# A minibinder against the flagellar protein FlgN

FlgN is a bacterial chaperone involved in exporting components of the flagellum. The site studied here was a long, mostly helical surface on which hydrophobic side chains lay among charged and polar ones. The binder, an 87-residue miniprotein, met it mainly with its first two helices.

Target sequence: MSVDLNNFEVLLREERALYTRILEKLNELIKAGRMKDGDKISEITSELITIESDASRREEEMTDLVHKTAEKIGIEPTNFKLSLLDKEGKYVSGIDELRRLVSEVARSAAEASGVLSANVEIIEETVKILESLDARAGGYGPEKAKPFSSKLLDRSA

Starting binder sequence: MSFLLFRRLARQNLLSLIAFIQALERIARSLGGGSDDPPPSELTRELREFEEILDEEAEVFERAEEEDLDDEEVERAIERVERARRR

Predicted starting complex, target first:
Amino acid sequence: MSVDLNNFEVLLREERALYTRILEKLNELIKAGRMKDGDKISEITSELITIESDASRREEEMTDLVHKTAEKIGIEPTNFKLSLLDKEGKYVSGIDELRRLVSEVARSAAEASGVLSANVEIIEETVKILESLDARAGGYGPEKAKPFSSKLLDRSA
Amino acid sequence: MSFLLFRRLARQNLLSLIAFIQALERIARSLGGGSDDPPPSELTRELREFEEILDEEAEVFERAEEEDLDDEEVERAIERVERARRR
Repeated sequence: MSVDLNNFEVLLREERALYTRILEKLNELIKAGRMKDGDKISEITSELITIESDASRREEEMTDLVHKTAEKIGIEPTNFKLSLLDKEGKYVSGIDELRRLVSEVARSAAEASGVLSANVEIIEETVKILESLDARAGGYGPEKAKPFSSKLLDRSA
Repeated sequence: MSFLLFRRLARQNLLSLIAFIQALERIARSLGGGSDDPPPSELTRELREFEEILDEEAEVFERAEEEDLDDEEVERAIERVERARRR
């Protein structure tokens, strides 16, 4: 009744690398958001979509491995802990690092959200001003055919 | 408090951030004119909804990290976020 821990080691190492990449991209996103660099934000978002797809696939792989291992040792998957098989604590530091990375990703995502939300408030106020000007400009004739919206998003303020 | 469940919650947070950014990009296109997107004022309502989802996720994540939520509560939070994001 032996269980191959090498598969867990490979998946854990790959997960740490993946979440390190996510954290790096989130830090770049925060910087791009503060610089109001929309092209860079779009580029980083495309990269994050790809990385998230990899994360979903690896999560499925880990879940499958947990289910197969739990069946072999006769426990419910929900009760599985790697510590049941890792008596010497060989993987403890790797798991702790992955948990730290996941927490850092969550904090960085919250920071990115806050930075980008500041841009939303500016956009909303600009939209209100433009809608007010369109209502007032109606007395001059049809001058409202030209939108100013692309200029407002391009401003570096 | 399962680590696998903690990772699922973090993935949901990332997905919600991506959706929020995509909503911002739709507003930018709408403000540029010539777009088939709805007017910017309609799009800001959607953006605020994603903002609320992100705020809720941050709170749920903090509580899960502090072990204030059990596994069933985390699973319900994940389902709630997935449903809200699809609206």

All structures and outcomes described here were computed rather than measured, with each model judged at its binding interface. Each candidate carried one substitution in the binder and was compared with the baseline, the best design up to that point.

## The binder's second helix

What L47E did to predicted binding was weaken it. The binder's Leu47 had rested against the target's Val120, whereas glutamate only grazed Val120 and Ser117. The hydrogen bond from binder Ser41 to target Glu131 also disappeared. A charged side chain was probably a poor partner for the valine, and Leu47 was retained.

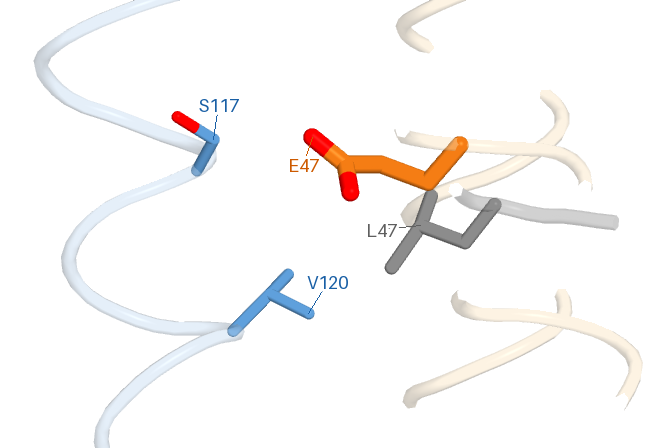
L47E beside target Ser117 and Val120, with the old side chain in gray, the new one in orange and the target's residues in blue. Only one of the repeated predictions is pictured each time, with dashes for its possible hydrogen bonds; a bond that most other predictions lack is treated as absent in the text.

In the T44H variant, predicted recognition of the target was about as good as before. Binder Thr44 had lain against target Glu124, and the larger histidine reached Glu121 as well. The binder shifted, gaining contacts with the target's Ala106 and Ser113 but losing those from its Ile21 to Leu116, Pro40 to Val127 and Ser41 to Glu131. Gains and losses may have cancelled, and the substitution was not kept.

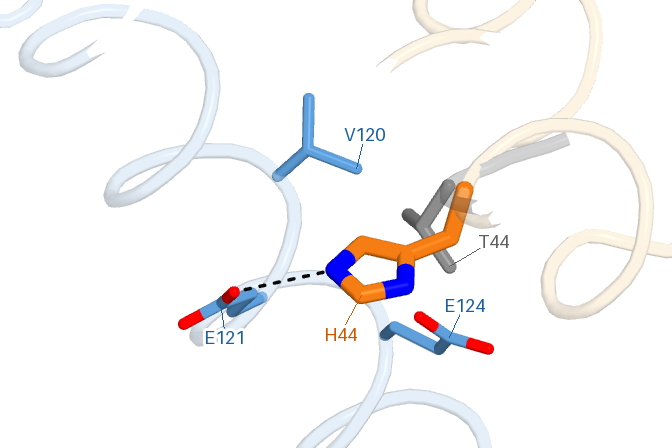
T44H with target Val120, Glu121 and Glu124, the old binder superimposed on the new pose.

F61L improved modelled engagement of the target and became the new baseline. Leucine touched the same target residues as phenylalanine had, Val102 and Ala106, but the pose shifted and binder Leu4 reached target Thr63. Binder Asn13 and Phe20 also met the target's Ala106 and Ser113, respectively, though they had done so in both earlier candidates without a net benefit. One possible reading is that the smaller, more flexible leucine let the helix settle better against this patch of small hydrophobic side chains.

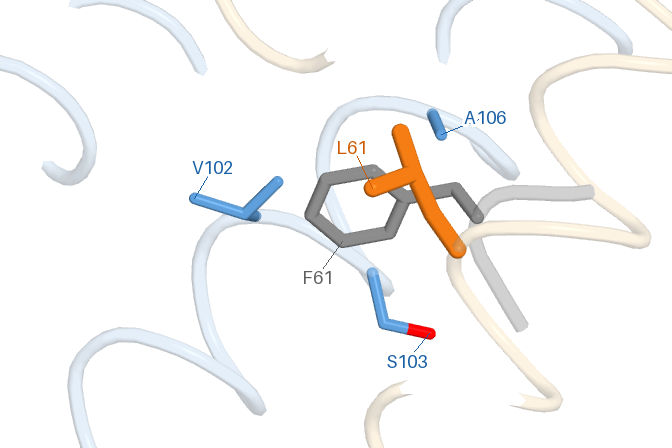
F61L with target Val102, Ser103 and Ala106, the old binder superimposed on the new pose.

## The surface from Arg99 to Ala106, and the binder's loop

F6E rendered the binder far less sticky toward the target in the prediction. Phe6, in the binder's first helix, had packed against the target's Arg99 and Val102. Glutamate formed a salt bridge with Arg99 but gave up the valine, and binder Phe3, Leu4 and Ala10 lost their contacts with target Met62, Thr63 and Tyr19, respectively. An ion pair apparently could not replace the broad nonpolar face of the ring, so Phe6 stayed.

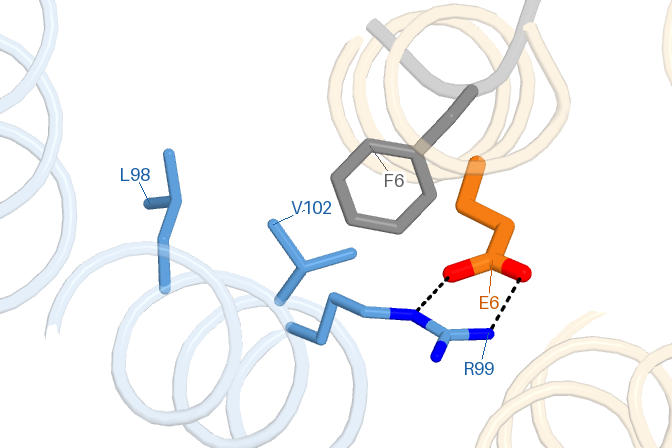
F6E with target Leu98, Arg99 and Val102.

E57T left the design a weaker predicted binder and was dropped. Binder Glu57 had only brushed target Ala106, and threonine made no consistent contact with the target. The contact between binder Leu4 and target Thr63 was also lost. These small changes do not readily explain the result. Threonine branches close to the backbone and suits helices less well than glutamate, so the cost may have arisen within the binder's second helix.

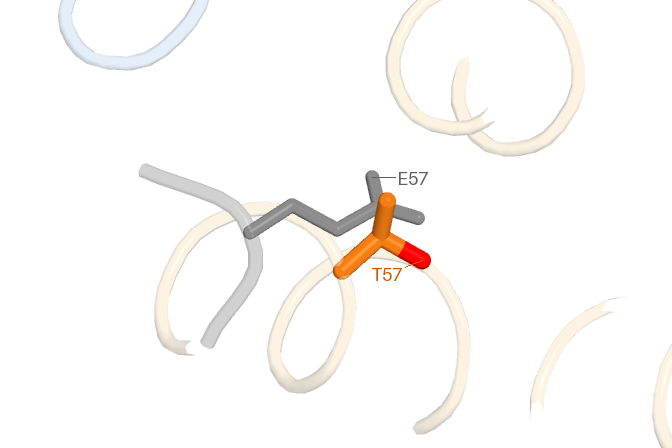
E57T, with no target residue close enough to be drawn.

Versus the baseline, the P38A variant was computed to be about equally good as a binder. Neither proline nor alanine at this position in the binder's loop touched the target consistently, which fits the neutral result. A new hydrogen bond from binder Arg7 to the backbone of target Ala55 brought no evident advantage. The baseline continued to carry F61L alone.

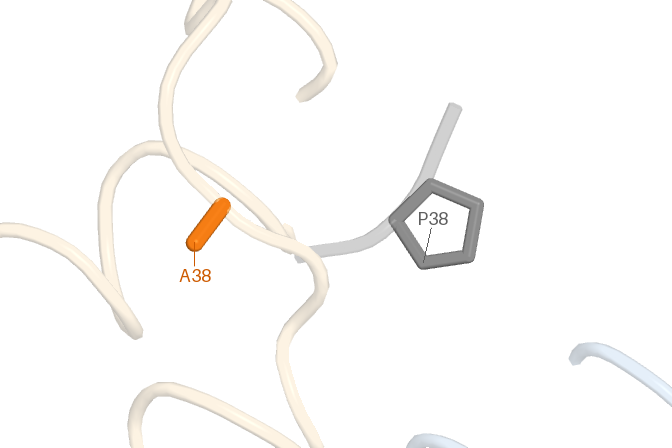
P38A, the old binder superimposed on the new pose, with no target residue close enough to be drawn.

## The binder's N-terminal end

L4N strengthened predicted binding. Binder Leu4 had leaned on the target's Thr63 and Val66, while asparagine instead hydrogen-bonded to the backbone of target Pro77 and Thr78. The pose shifted with it. Binder Phe3 gained target Phe80, the backbone of binder Met1 bonded to target Arg99, and binder Arg7 exchanged its salt bridge with target Glu15 for one with Glu59.

An amide can pair with exposed backbone groups, which leucine cannot do, and those directional bonds plausibly fixed the end of the helix in a better position. This seemed to outweigh the loss of contacts from binder Ala10 to target Tyr19 and from binder Arg11 to target Ala55. The baseline became F61L+L4N.

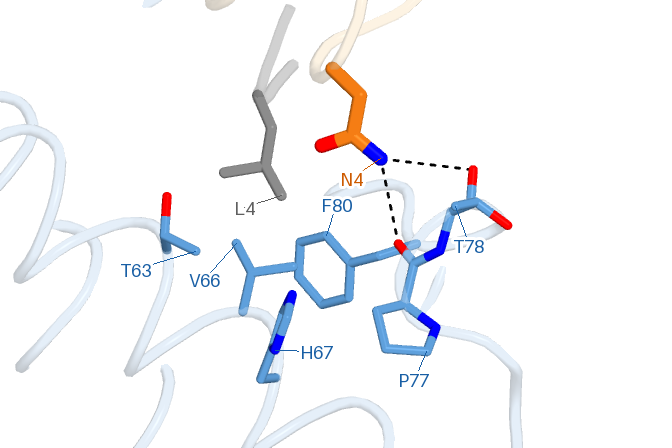
L4N with target Thr63, Val66, His67, Pro77, Thr78 and Phe80.

In the F3M variant, modelled recognition was much poorer. Binder Phe3 had sat in a hydrophobic cluster formed by the target's Leu12, Met62 and Phe80, but methionine lay against Leu98 and Arg99 instead. As the binder moved, its Asn4 lost the bond to the target's Pro77 backbone and its Arg7 lost the salt bridge to Glu59. The cluster seemed to favor a flat, rigid ring over a flexible chain, even a hydrophobic one. Phe3 was kept.

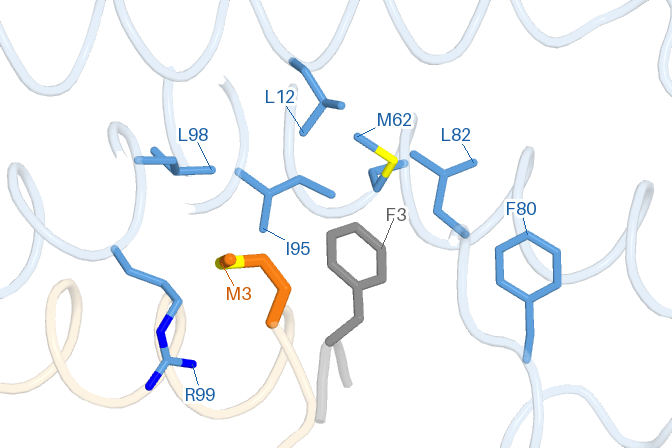
F3M with target Leu12, Met62, Phe80, Leu82, Ile95, Leu98 and Arg99.

With F6L, predicted engagement fell below the baseline, and the substitution was discarded. Binder Phe6 had covered the target's Leu98, Arg99 and Val102. Leucine kept Arg99 and Val102 but traded Leu98 for Ser103. In the shifted pose, binder Phe3 left target Met62 and Phe80 for Leu98, Arg99 and Val102, and binder Asn4 let go of target Pro77. Taken with F6E, this suggested that position 6 needed both nonpolar character and the bulk of the ring, perhaps partly to keep Phe3 in place.

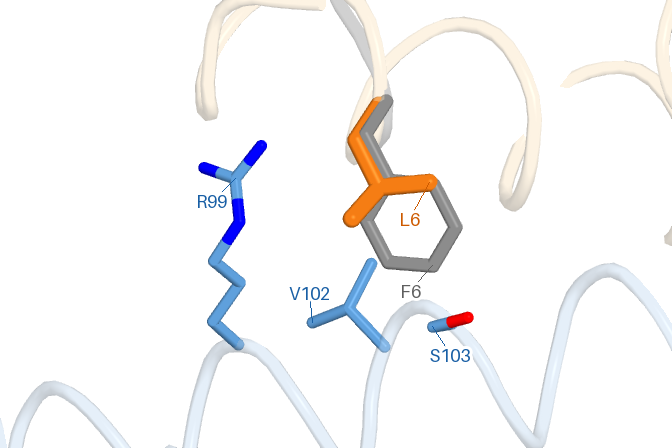
F6L with target Arg99, Val102 and Ser103, the old binder superimposed on the new pose.

## The target's C-terminal region and Ala106

L31I made the binder less sticky in the model and was not adopted. Binder Leu31 had touched Leu153, in a loop near the target's C-terminus, whereas isoleucine touched target Leu130 and the binder took up a different pose. The two side chains are the same size but branch at different points, so shape may have mattered. With the whole pose changed, however, the loss could not be pinned on one contact.

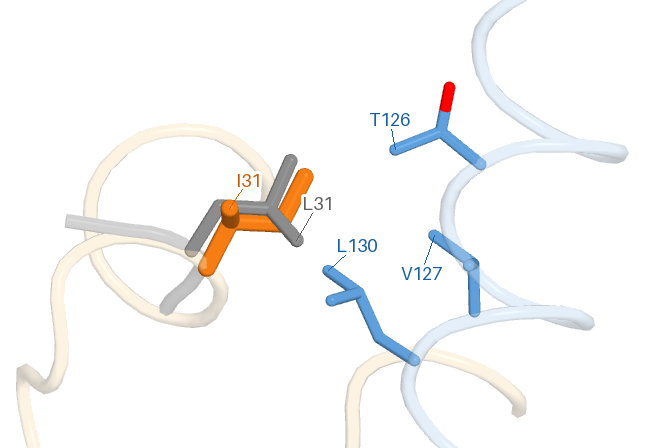
L31I with target Thr126, Val127 and Leu130, the old binder superimposed on the new pose.

A58S left the design a much weaker predicted binder. The methyl group of binder Ala58 had packed against target Ala106, while serine lost that contact and barely reached Ala110. The pose shifted, binder Phe3 slid off target Met62 and Phe80, and the bond from binder Met1 to target Arg99 broke. A close fit between two alanines probably offered neither room nor a partner for a hydroxyl group. Ala58 remained.

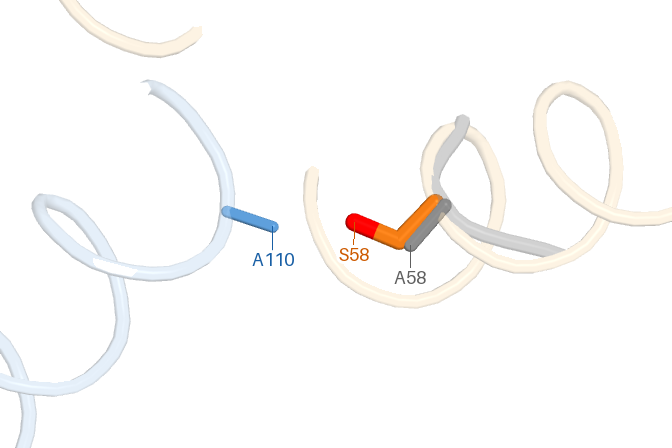
A58S with target Ala110, the old binder superimposed on the new pose.

## Around the target's Glu52

Against the baseline, the L15R variant was predicted to be by far the weaker binder. Binder Leu15 had made only glancing contact with target Glu52, and arginine both packed against it and formed a salt bridge. Yet the binder moved, and its N-terminal contacts suffered: Met1 lost target Arg99, Phe3 lost Phe80 and Asn4 lost Pro77. Binder Arg11 already paired with Glu52 in the baseline, so another arginine may have competed for it and disturbed the placement of the helix. Leu15 was retained.

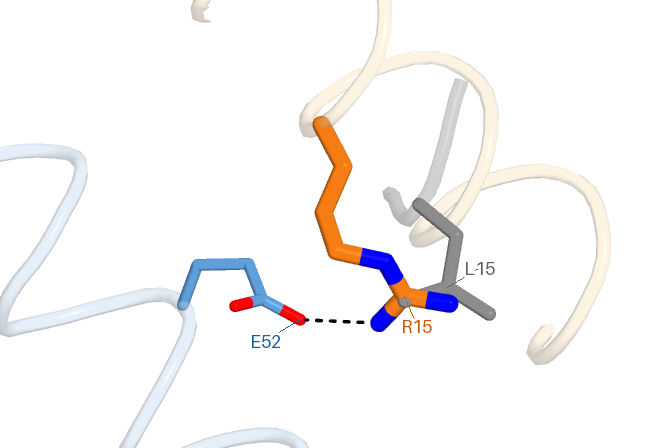
L15R with target Glu52.

L14F left predicted binding much as it was. Binder Leu14 had contacted the target's Tyr19 and Ile22. Phenylalanine kept Ile22 and, in place of Tyr19, reached Ile51, Glu52 and Ala55, while binder Leu15 drew closer to target Glu52. The position evidently had room for a larger hydrophobic group, but the wider contact brought no clear gain and the baseline was unchanged.

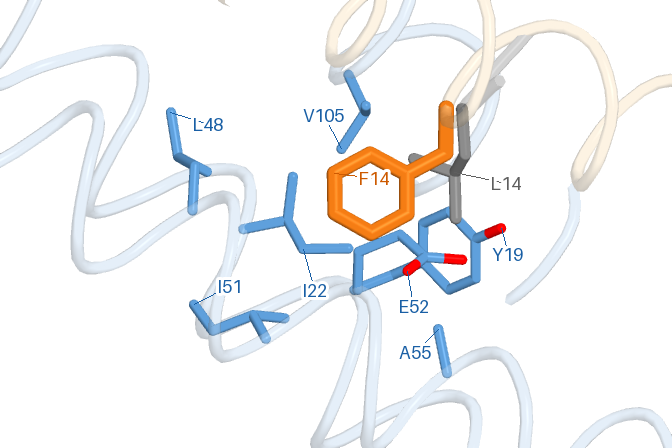
L14F with target Tyr19, Ile22, Leu48, Ile51, Glu52, Ala55 and Val105.

## Along the binder's first helix

In the F3Y variant, computed recognition of the target was far poorer. Where binder Phe3 had met the target's Leu12, Met62 and Phe80, tyrosine kept only Met62 and turned to Leu98. The pose shifted, separating binder Arg7 from target Glu59, Leu14 from Tyr19 and Ile21 from Leu48. Tyrosine differs only by a hydroxyl, which was probably too polar or too bulky for the cluster. Together with F3M, this pointed to a need for phenylalanine's particular shape and greasiness, and Phe3 again stayed.

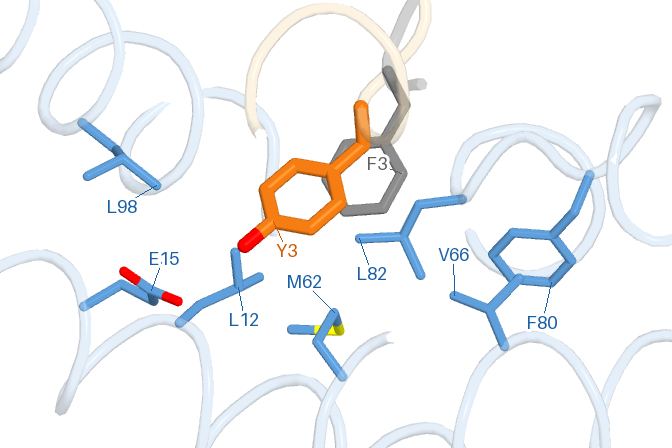
F3Y with target Leu12, Glu15, Met62, Val66, Phe80, Leu82 and Leu98.

The effect of E25D was to reduce modelled engagement, so it was set aside. Binder Glu25 had just skimmed target Ala157, and aspartate just skimmed target Ser42, so local contacts explain little. Farther away, binder Phe3 again left target Met62 and Phe80, and binder Met1 lost its bond to target Arg99. Aspartate keeps the charge but is less favorable in a helix, which may have contributed to the shift in pose.

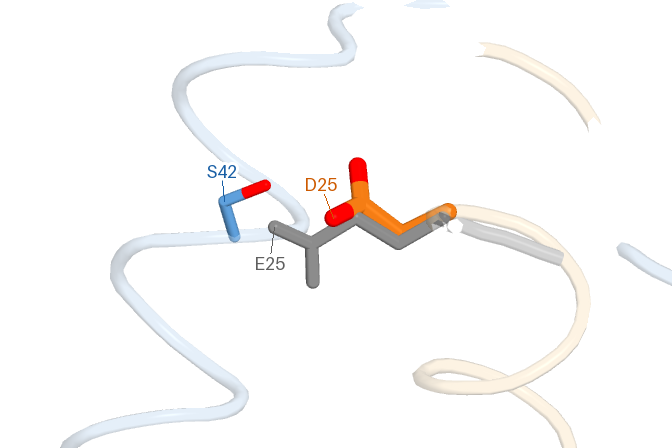
E25D with target Ser42, the old binder superimposed on the new pose.

L24F rendered the binder less sticky by prediction and was not carried forward. Binder Leu24 had lightly touched the target's Leu116 and Val120, and phenylalanine packed more fully, against Asn119 and Ile123. The binder shifted, however, with the same losses at Met1 and Phe3 seen in E25D. The larger ring may have gained its local contacts by pushing the helix out of its better position.

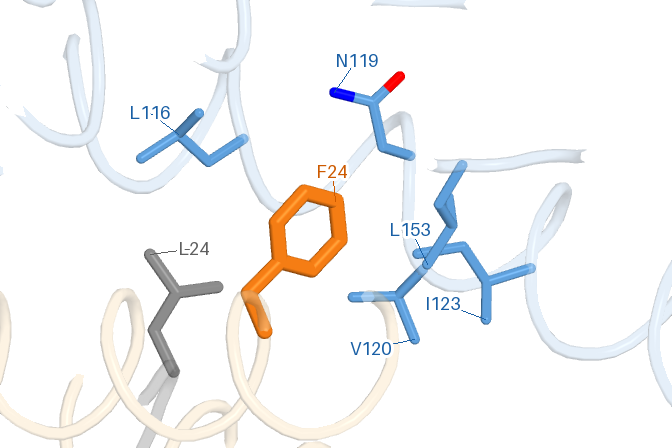
L24F with target Leu116, Asn119, Val120, Ile123 and Leu153, the old binder superimposed on the new pose.

## The resulting design and what FlgN favored

The best design was F61L+L4N. It was predicted to bind far better than the starting design, and its interface was modelled with confidence.

Final binder sequence: MSFNLFRRLARQNLLSLIAFIQALERIARSLGGGSDDPPPSELTRELREFEEILDEEAEVLERAEEEDLDDEEVERAIERVERARRR

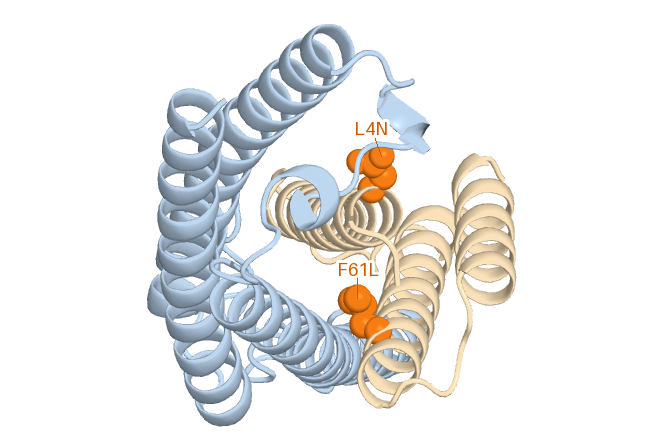
The whole final complex, with the target in pale blue, the binder in pale orange and the side chains of Asn4 and Leu61 as orange spheres.

The predictions favored a precisely seated N-terminal end of the binder. That meant phenylalanine at position 3 for the target's Leu12, Met62 and Phe80, asparagine at 4 for the backbone of Pro77 and Thr78, and phenylalanine at 6 over Leu98, Arg99 and Val102. Many weaker candidates disturbed this arrangement, even from distant positions.

On the binder's second helix, the models preferred compact nonpolar side chains: leucine at 47 against target Val120, alanine at 58 against Ala106, and leucine rather than phenylalanine at 61 against Val102. They also preferred the original Leu15, Leu24, Glu25, Leu31 and Glu57 to the replacements tried, while binder positions 14, 38 and 44 tolerated theirs. Binder Arg7 and Arg11 paired with target Glu59 and Glu52, though neither arginine was varied.

The predictions argued against placing charges or hydroxyls on the hydrophobic contacts, and against assuming that a similar side chain would fit equally well. A new salt bridge or a larger ring was not favored when it came at the expense of the binder's existing fit.